# Mutating a minibinder against biotin--[biotin carboxyl-carrier protein] ligase

Target sequence: MKIIKLDATESTNTFLKDLSRTDIVDDYTVVWAKHQTKGRGQMNGSWQTEPGKNLTFSVLKKISGFQLDQHFMLNMIVSIAVFRTLAEFQIPKIKVKWPNDIMSGSKKICGILIENNLVGAALKSLVIGIGLNVNQTVFPGNPKASSLFNQTGQMYDLETVLQRLLQNLKLGFAQFETGPSEDVFKEYQSLLFRKGIASTFQSGNGKMFSGIIQGVSDDGRLRVQLEDDCLAEFDIKEITLLY

Starting binder, 63 residues: KTKTITIELEDEDDDGKKNKFRANLEIPEGEDISKLKIKIKYDKDKDEATLTKGGKPFIMKKL

The predicted pose of the binder on its target:
């Protein structure tokens, strides 16, 4: 396994994509940055990350024969791998907040961003971006953020956490490639943050409404039971969970 | 004006042996390393890692 460590970069996903354009990059090549200054698809707002306290990294995954309509399945595999890793470190109350967040209790501790890596029109690989808050203690302007340290009172060795996470990613992809995809879907749905709990949502036009998360659809839409007992499906841009 | 960015390569072979290499790059202040066309190659037979920046290769320091 090849790990490239950087002092800083704007985005580890961008660095790894650019590397794969100029050369042949092995499956499971990792780019790990001590500091990421302009991460994409991470939390919005005044989130501050301290250099050297957290894990911000990207993994290249080669996927032959993978269809574009299975992209949310990949997100589920990665989310489950993160969940399994955090469970090994006894992080409390781990849930997956659709579509890209890992929670401990009501606090976000991890963000996931999977991007297609196209060469011409062909999908050649995925770039899996993961930001995990490990040892950072203070998150000014972001009261919904936390870290492994804040949730457990323990400091963690970043390389130890990274190695376990990489191993669980490999296992997760290997199991998907050889097993029924229904198991991935069932496990992901069992981990959904606020599933079965009455919650308030905000639509893209700002209107608020109540609903109960039922699960996710095959293509990754959030399934919500509305007040009139209708089951609605929402895409990422259509809905925000207020919690 | 320039800043120094450290790049490390760690390559673990099938026997669990970890080979570690380092390079320090000077890049223009305010520029991100992702804007450079970097190539990093490990030659297993020579036990050498090469970093190429702008088409010019140099050997990374083994740790």
């Amino acid at each position: 396994m090849k790990i490239i460590k950087l002092d800083a970069t704007e985005s580890t996903n961008t660095f790894l994509k650019d590397l794969s354009r100029t050369d042949i990059v092995d499956d499971y090549t990792v780019v790990w940055a001590k500091h990421q200054t302009k991460g994409r698809g991470q939390m919005n707002g005044s989130w501050q990350t301290e250099p050297g306290k957290n894990l911000t990294f990207s993994v290249l995954k080669k996927i032959s024969g993978f269809q574009l309509d299975q992209h949310f399945m990949l997100n589920m595999i990665v989310s489950i791998a993160v969940f399994r890793t955090l469970a090994e470190f006894q992080i409390p109350k781990i849930k997956v907040k659709w579509p890209n967040d890992i929670m401990s209790g009501s606090k976000k501790i991890c963000g996931i961003l999977i991007e297609n890596n196209l060469v011409g029109a062909a999908l050649k690989s995925l770039v899996i971006g993961i930001g995990l808050n490990v040892n950072q203690t203070v998150f000014p302007g972001n009261p919904k953020a936390s870290s492994l340290f804040n949730q457990t009172g323990q400091m963690y060795d970043l390389e130890t956490v990274l190695q376990r996470l990489l191993q669980n990613l490999k296992l997760g992809f290997a199991q998907f490639e050889t097993g029924p995809s229904e198991d991935v879907f069932k496990e992901y749905q069992s981990l959904l943050f606020r599933k079965g709990i009455a919650s308030t949502f905000q639509s893209g036009n700002g209107k608020m409404f109540s609903g109960i998360i039922q699960g996710v659809s095959d293509d990754g839409r959030l399934r919500v039971q509305l007040e009139d007992d209708c089951l609605a499906e929402f895409d990422i841009k259509e809905i925000t969970l207020l919690y | 004006k320039t800043k120094t960015i450290t790049i490390e390569l760690e390559d673990e072979d099938d026997d669990g042996k970890k080979n570690k290499f380092r390079a320090n790059l000077e890049i223009p202040e305010g520029e991100d390393i992702s804007k450079l066309k970097i190539k990093i190659k490990y030659d297993k037979d020579k036990d050498e890692a090469t970093l190429t920046k702008g088409g010019k290769p140099f050997i990374m320091k083994k740790l």

All structures and mutational effects described here were inferred from computational predictions rather than measured.

## 1. Positions 8 and 40

The mutant p.Glu8Asp/p.Ile40Val was predicted to be harmful relative to the starting design, the first incumbent. In the binder's first strand, Asp8 kept the backbone hydrogen bond to target Lys5 and added packing against it. In the third strand, the smaller Val40 left target Ile4 and only grazed target Lys2, a plausible loss of hydrophobic contact.

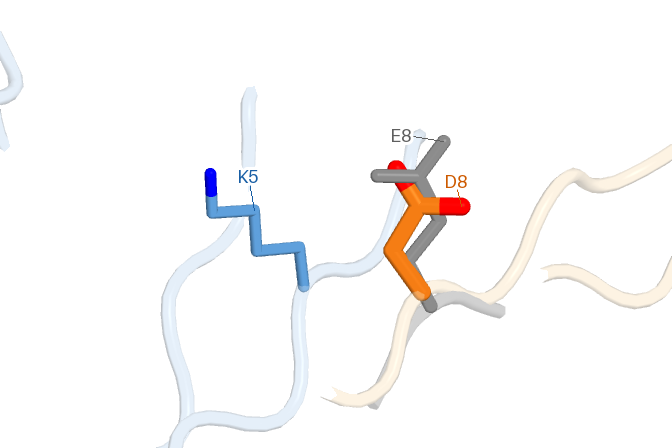
Binder p.Glu8Asp beside target Lys5, with the old side chain gray, the new one orange and the target blue. Only one of the repeated predictions is pictured each time, with dashes for its possible hydrogen bonds; the description keeps to bonds found in a majority of the models.

## 2. Positions 8, 39, 40 and 41

By the score, p.Glu8Arg/p.Lys39Asn/p.Ile40Val/p.Lys41Asn was far inferior. Arg8 formed a salt bridge with target Asp7, but binder Thr6 lost hydrogen bonds to that residue, perhaps weakening the strand pairing. Asn39 moved from target Thr22 to Leu19 and Asp23, while Asn41 traded a salt bridge with target Asp23 for a hydrogen bond to target Lys2. Val40 still reached target Ile4.

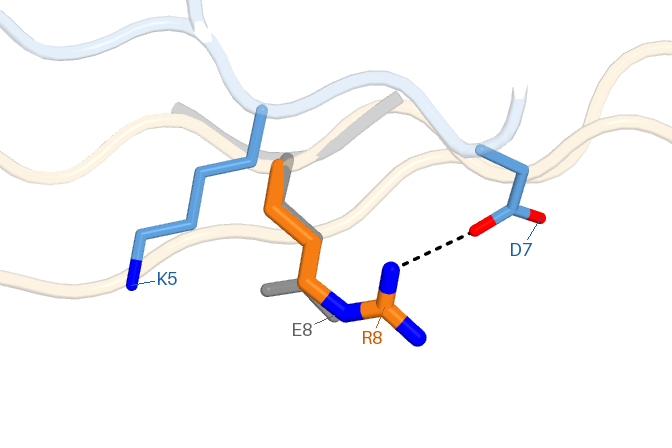
Binder p.Glu8Arg with target Lys5 and Asp7.

## 3. Positions 7, 33, 39 and 41

The combination p.Ile7Val/p.Ile33Arg/p.Lys39Gln/p.Lys41Asp was computed to be strongly unfavorable, and the binder could not be placed reliably. Arginine replaced a loop isoleucine that had rested on hydrophobic target Leu6 and Phe15, and aspartate replaced the lysine paired with acidic target Asp23. Either mismatch could have contributed.

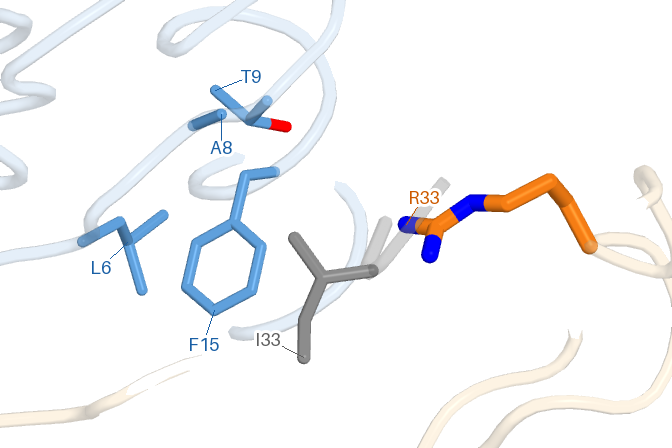
Binder p.Ile33Arg, overlaid on the earlier design's pose, with target Leu6, Ala8, Thr9 and Phe15.

## 4. Positions 19 and 36

The pair p.Asn19Ser/p.Leu36Gln was predicted to be helpful and became the incumbent. Neither position, in the second strand and a loop respectively, touched the target consistently before or after. Binder Ile38 gained packing on target Phe15, so the benefit may have been indirect.

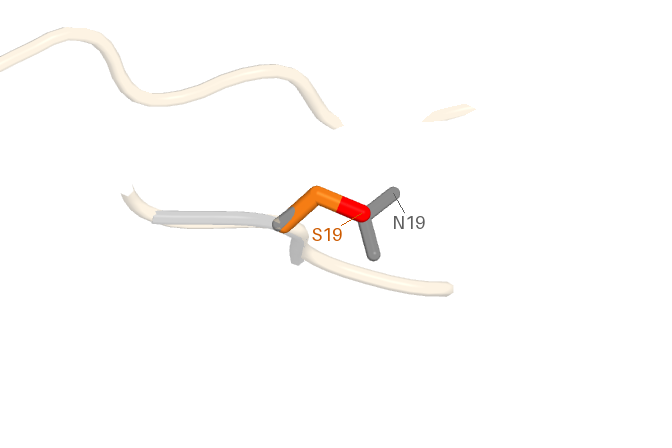
Binder p.Asn19Ser, with no target residue near enough to draw.

## 5. Positions 5, 11, 38 and 41

The mutant p.Ile5Val/p.Asp11Glu/p.Ile38His/p.Lys41Arg was inferior to the new incumbent by the score. Glu11 preserved a salt bridge with target Lys2, and Arg41 turned a marginal contact with target Asp23 into another. His38 stayed on target Phe15 and added a backbone hydrogen bond to target Thr22. Against these gains, Val5 lost most of the packing on target Asp7, and histidine probably suited the phenyl ring less well than isoleucine.

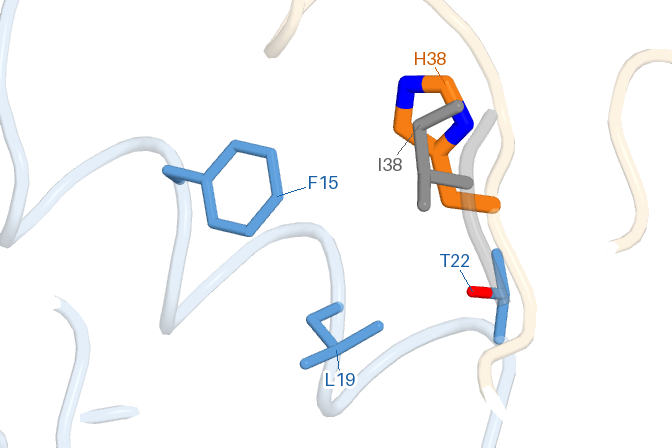
Binder p.Ile38His with target Phe15, Leu19 and Thr22.

## 6. Positions 9, 32, 34 and 38

The mutations p.Leu9Ile/p.Asp32Trp/p.Ser34Met/p.Ile38Val were together predicted to be very harmful, leaving no trustworthy binding arrangement. In the incumbent, Leu9 lay against target Lys2, Ser34 and Ile38 against target Phe15, and Asp32 hydrogen-bonded to target Thr9 and the backbone of target Glu10. Two bulky replacements may have crowded the binder loop.

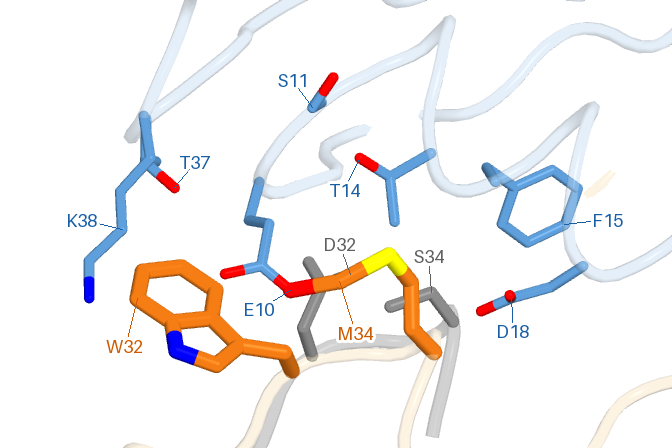
Binder p.Asp32Trp/p.Ser34Met with target Glu10, Ser11, Thr14, Phe15, Asp18, Thr37 and Lys38.

## 7. Positions 5, 9, 32 and 38

The computed effect of p.Ile5Leu/p.Leu9Ile/p.Asp32Tyr/p.Ile38Val was strongly unfavorable. Tyr32 lay against target Glu10 and Thr37 without either of the aspartate's hydrogen bonds. Leu5, Ile9 and Val38 barely reached the target, giving up packing on its Asp7, Lys2 and Phe15. New contacts from binder Ile33 to target Leu6 and binder Ser34 to target Glu10 apparently could not compensate.

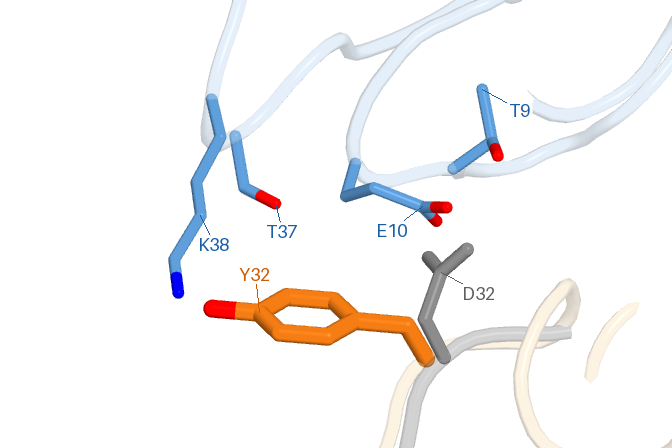
Binder p.Asp32Tyr with target Thr9, Glu10, Thr37 and Lys38.

## 8. Positions 9 and 32

The double mutant p.Leu9Val/p.Asp32Ser was inferior by the score. Val9 kept contact with target Lys2 and added target Ile4. Ser32 removed a negative charge near target Glu10 but lost both hydrogen bonds, and binder Ser34 came off target Phe15. Those bonds seemed to be worth more than relief from repulsion.

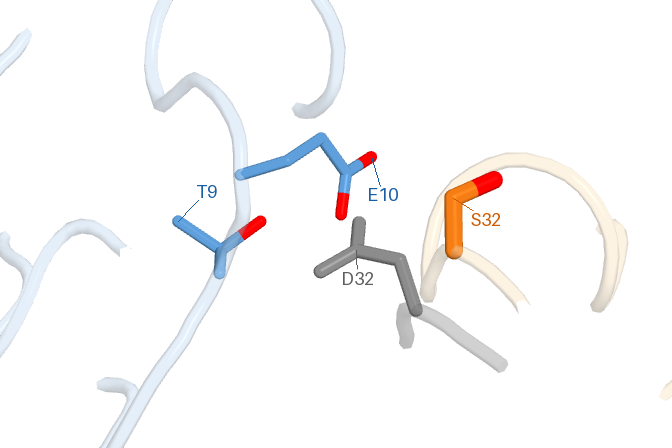
Binder p.Asp32Ser with target Thr9 and Glu10.

## 9. Positions 5, 39, 41 and 42

Prediction marked p.Ile5Leu/p.Lys39Tyr/p.Lys41Arg/p.Tyr42Arg as harmful. Arg41 formed a salt bridge with target Asp23, but Tyr39 left target Thr22 for Asp23, and Leu5 only brushed target Asp7 and Ala8. Arg42 pressed against target Lys2 while binder Asp11 lost its salt bridge there, possibly because the added positive charge disturbed the lysine.

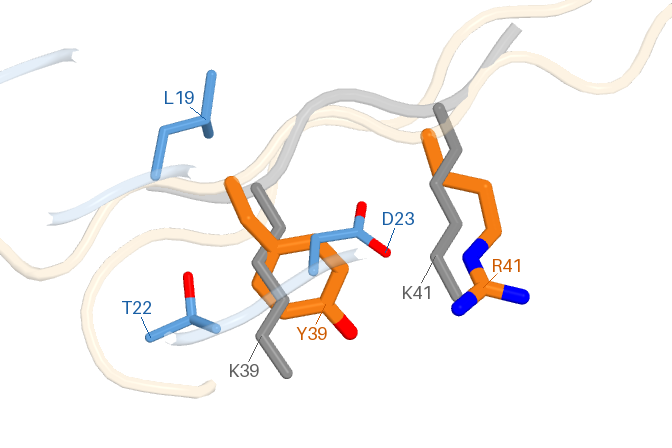
Binder p.Lys39Tyr/p.Lys41Arg with target Leu19, Thr22 and Asp23.

## 10. Positions 7, 20, 27 and 53

The mutant p.Ile7Val/p.Lys20Arg/p.Ile27Val/p.Lys53Gln was superior by the score and replaced the incumbent, retaining p.Asn19Ser/p.Leu36Gln. Val7 packed on target Leu6 as isoleucine had, and the other three positions, in the second and fourth strands, made no lasting target contact. Binder Ile33 also settled on target Leu6. The smaller valine may have made room for it, although no mutation was tested alone.

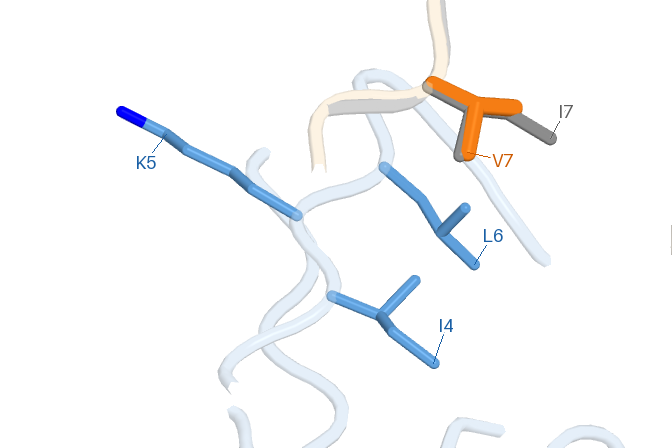
Binder p.Ile7Val with target Ile4, Lys5 and Leu6.

## 11. Positions 1 and 11

The pair p.Lys1Gly/p.Asp11Glu was predicted to be harmless but no improvement, so the incumbent stayed. The binder's first residue had no stable target contact in either form. Glu11, one methylene longer than aspartate, preserved both the packing and the salt bridge with target Lys2.

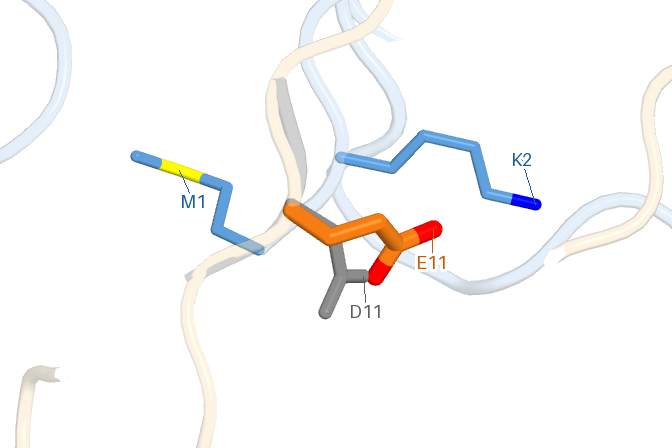
Binder p.Asp11Glu with target Met1 and Lys2.

## 12. Positions 5, 34, 38 and 39

The set p.Ile5Lys/p.Ser34His/p.Ile38Phe/p.Lys39Tyr was computed to be highly unfavorable. Both His34 and Phe38 stayed on target Phe15, adding a hydrogen bond to target Asp18 and packing on target Leu19, respectively. However, binder Ile33 lost target Leu6 and Thr9, suggesting that the rings displaced the loop. Tyr39 again exchanged target Thr22 for Asp23, and position 5 remained peripheral.

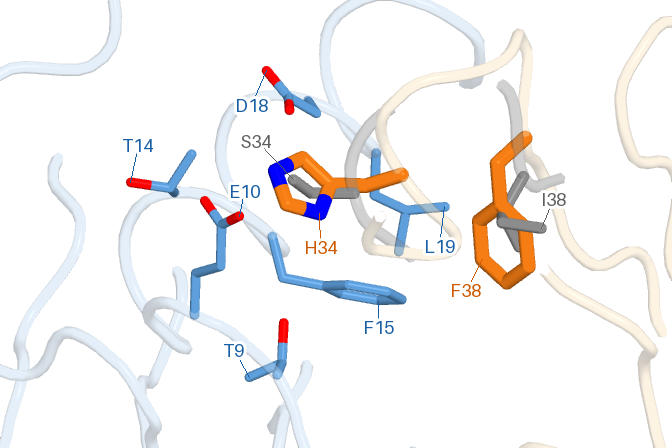
Binder p.Ser34His/p.Ile38Phe with target Thr9, Glu10, Thr14, Phe15, Asp18 and Leu19.

## 13. Positions 12 and 32

The mutant p.Glu12Lys/p.Asp32Ser was predicted to be harmful. Lys12 retained the backbone hydrogen bond to target Met1 despite the charge reversal. Ser32 again touched target Glu10 without hydrogen-bonding to it or to target Thr9, which made the loop the likelier source of the decline.

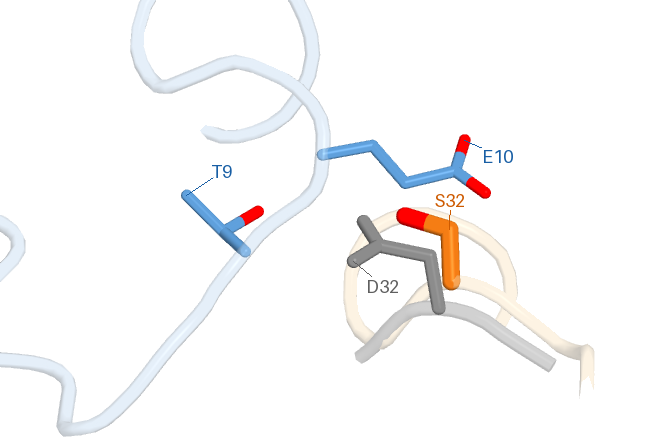
Binder p.Asp32Ser beside target Thr9 and Glu10.

## 14. Positions 8, 12, 34 and 40

By the score, p.Glu8Gln/p.Glu12Asp/p.Ser34Ala/p.Ile40Met was inferior. Gln8 and Asp12 maintained the strand pairing, and Ala34 stayed on target Phe15. The longer Met40 kept target Ile4, reached target Leu19 and made a backbone hydrogen bond to target Asp23. Binder Glu10 gained a salt bridge with target Lys5 while binder Asp11 lost its bridge with target Lys2. These contacts did not clearly explain the result.

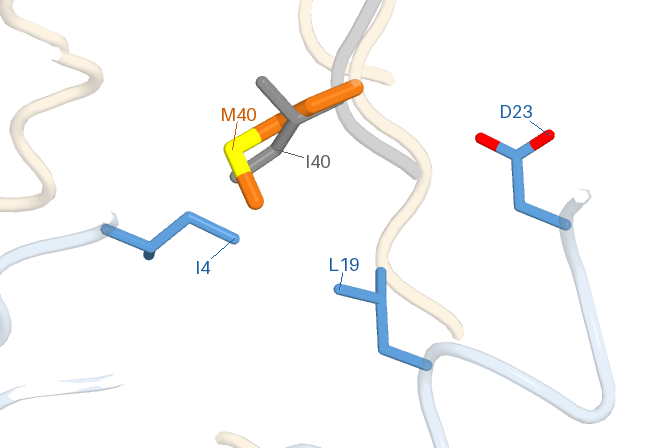
Binder p.Ile40Met with target Ile4, Leu19 and Asp23.

## 15. Positions 7 and 53

The pair p.Val7Ile/p.Gln53Arg was computed to be unfavorable. Ile7 still packed on target Leu6, and Arg53 stayed clear of the target, but binder Ile33 and Ile38 lost target Leu6 and Phe15, respectively. This supported the idea that valine left room for Ile33, without excluding an effect of position 53.

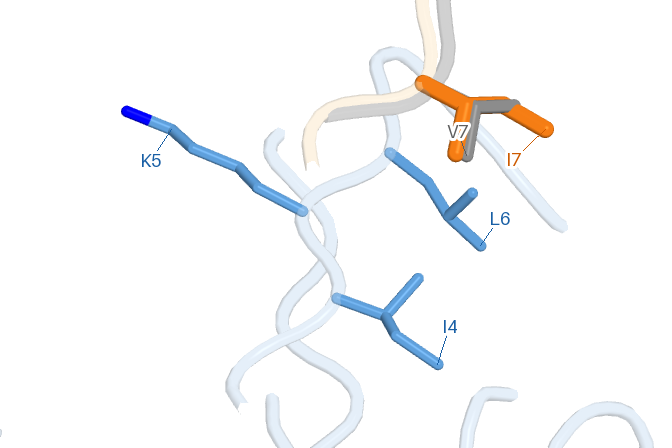
Binder p.Val7Ile with target Ile4, Lys5 and Leu6.

## 16. Positions 11 and 30

The predicted effect of p.Asp11Glu/p.Gly30Asp was neutral, and the incumbent was kept. Glu11 once more paired with target Lys2, suggesting that either acidic side chain served. Loop position 30 made no persistent target contact as glycine or aspartate.

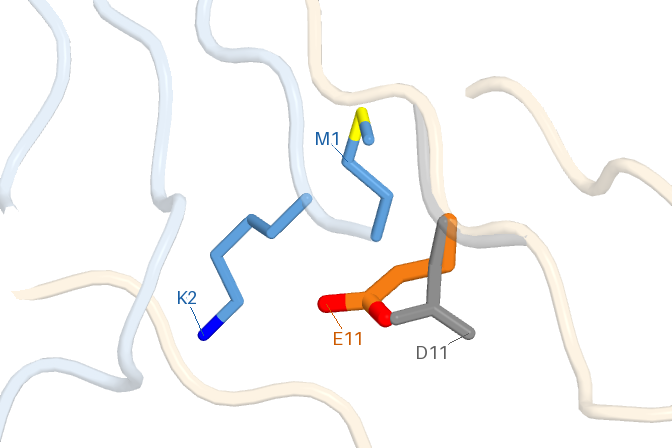
Binder p.Asp11Glu beside target Met1 and Lys2.

## 17. Positions 8 and 32

The double charge reversal p.Glu8Lys/p.Asp32Arg was predicted to be harmful. Lys8 kept the backbone bond to target Lys5, which gained a salt bridge from binder Glu10. Arg32 touched target Glu10 but formed no salt bridge and lost the aspartate's hydrogen bonds. Binder Ile33 gained a backbone hydrogen bond to target Glu10, yet binder Leu9, Ile33 and Ser34 lost packing on target Lys2, Leu6 and Phe15, respectively. Complementary charge apparently could not replace fit.

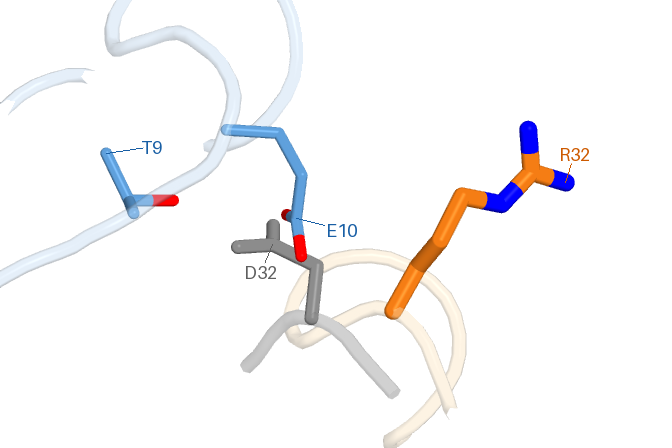
Binder p.Asp32Arg with target Thr9 and Glu10.

## 18. Positions 8, 11, 38 and 41

The mutant p.Glu8Gln/p.Asp11Thr/p.Ile38Arg/p.Lys41Glu was markedly inferior by the score. Gln8 added packing on target Lys5, and Arg38 retained contacts with target Phe15 and Thr22, though it put a charge beside the phenyl ring. Uncharged Thr11 lost the salt bridge with target Lys2. Glu41 withdrew from target Asp23, perhaps through repulsion, and binder Lys39 came off target Thr22.

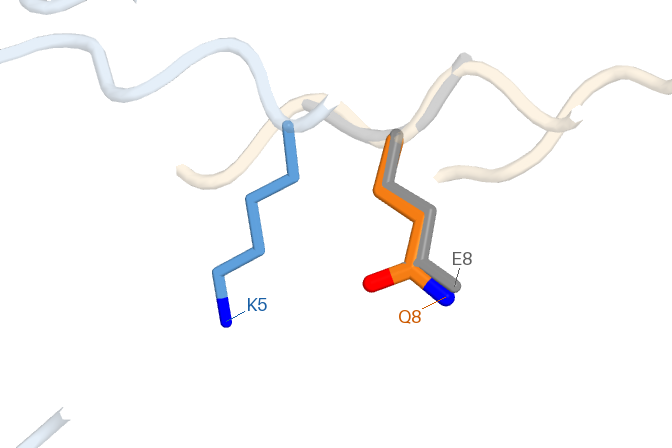
Binder p.Glu8Gln with target Lys5.

## What the predictions favored

The best design was mutant 10, which carried p.Ile7Val/p.Asn19Ser/p.Lys20Arg/p.Ile27Val/p.Leu36Gln/p.Lys53Gln. It was superior to the start by the score, and its interface was predicted with confidence.

Final sequence: KTKTITVELEDEDDDGKKSRFRANLEVPEGEDISKQKIKIKYDKDKDEATLTQGGKPFIMKKL

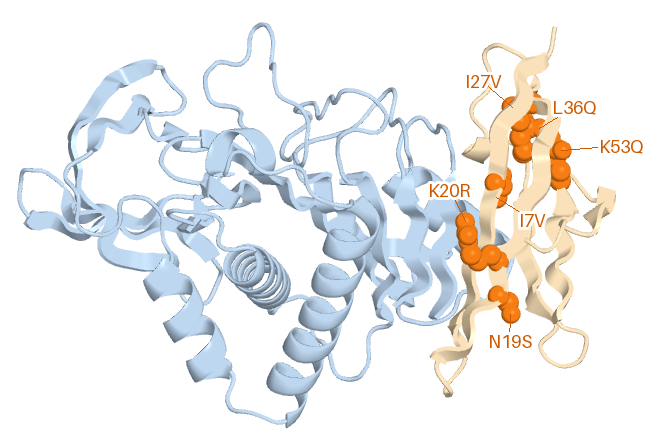
The final complex, with the target pale blue, the binder pale orange and the side chains that differ from the start as orange spheres.

The predictions favored a binder strand running antiparallel to the target's first strand, with backbone hydrogen bonds from binder Thr6, Glu8, Glu10 and Glu12 to target Asp7, Lys5, Ile3 and Met1. Target Lys2 was best served by leucine at binder position 9 and either acidic residue at 11.

They also favored compact aliphatic side chains on the target's hydrophobic patch: binder Val7 and Ile33 on Leu6, binder Ile33 and Ile38 on Phe15, and binder Ile40 on Ile4. At its edges, binder Ser34 offered a small side chain to target Phe15, Lys39 rested on target Thr22, and Asp32 hydrogen-bonded to target Thr9 and Glu10 despite the nearby like charge.

Because mutations always came in groups, individual effects remained inferences. The predictions nonetheless argued against replacing binder Asp32 or Glu8, adding bulk or charge around target Phe15, and placing an acid at binder position 41 near target Asp23. New salt bridges did not rescue mutants that lost other contacts, whereas both improvements kept the interface chemistry and added hydrophobic packing.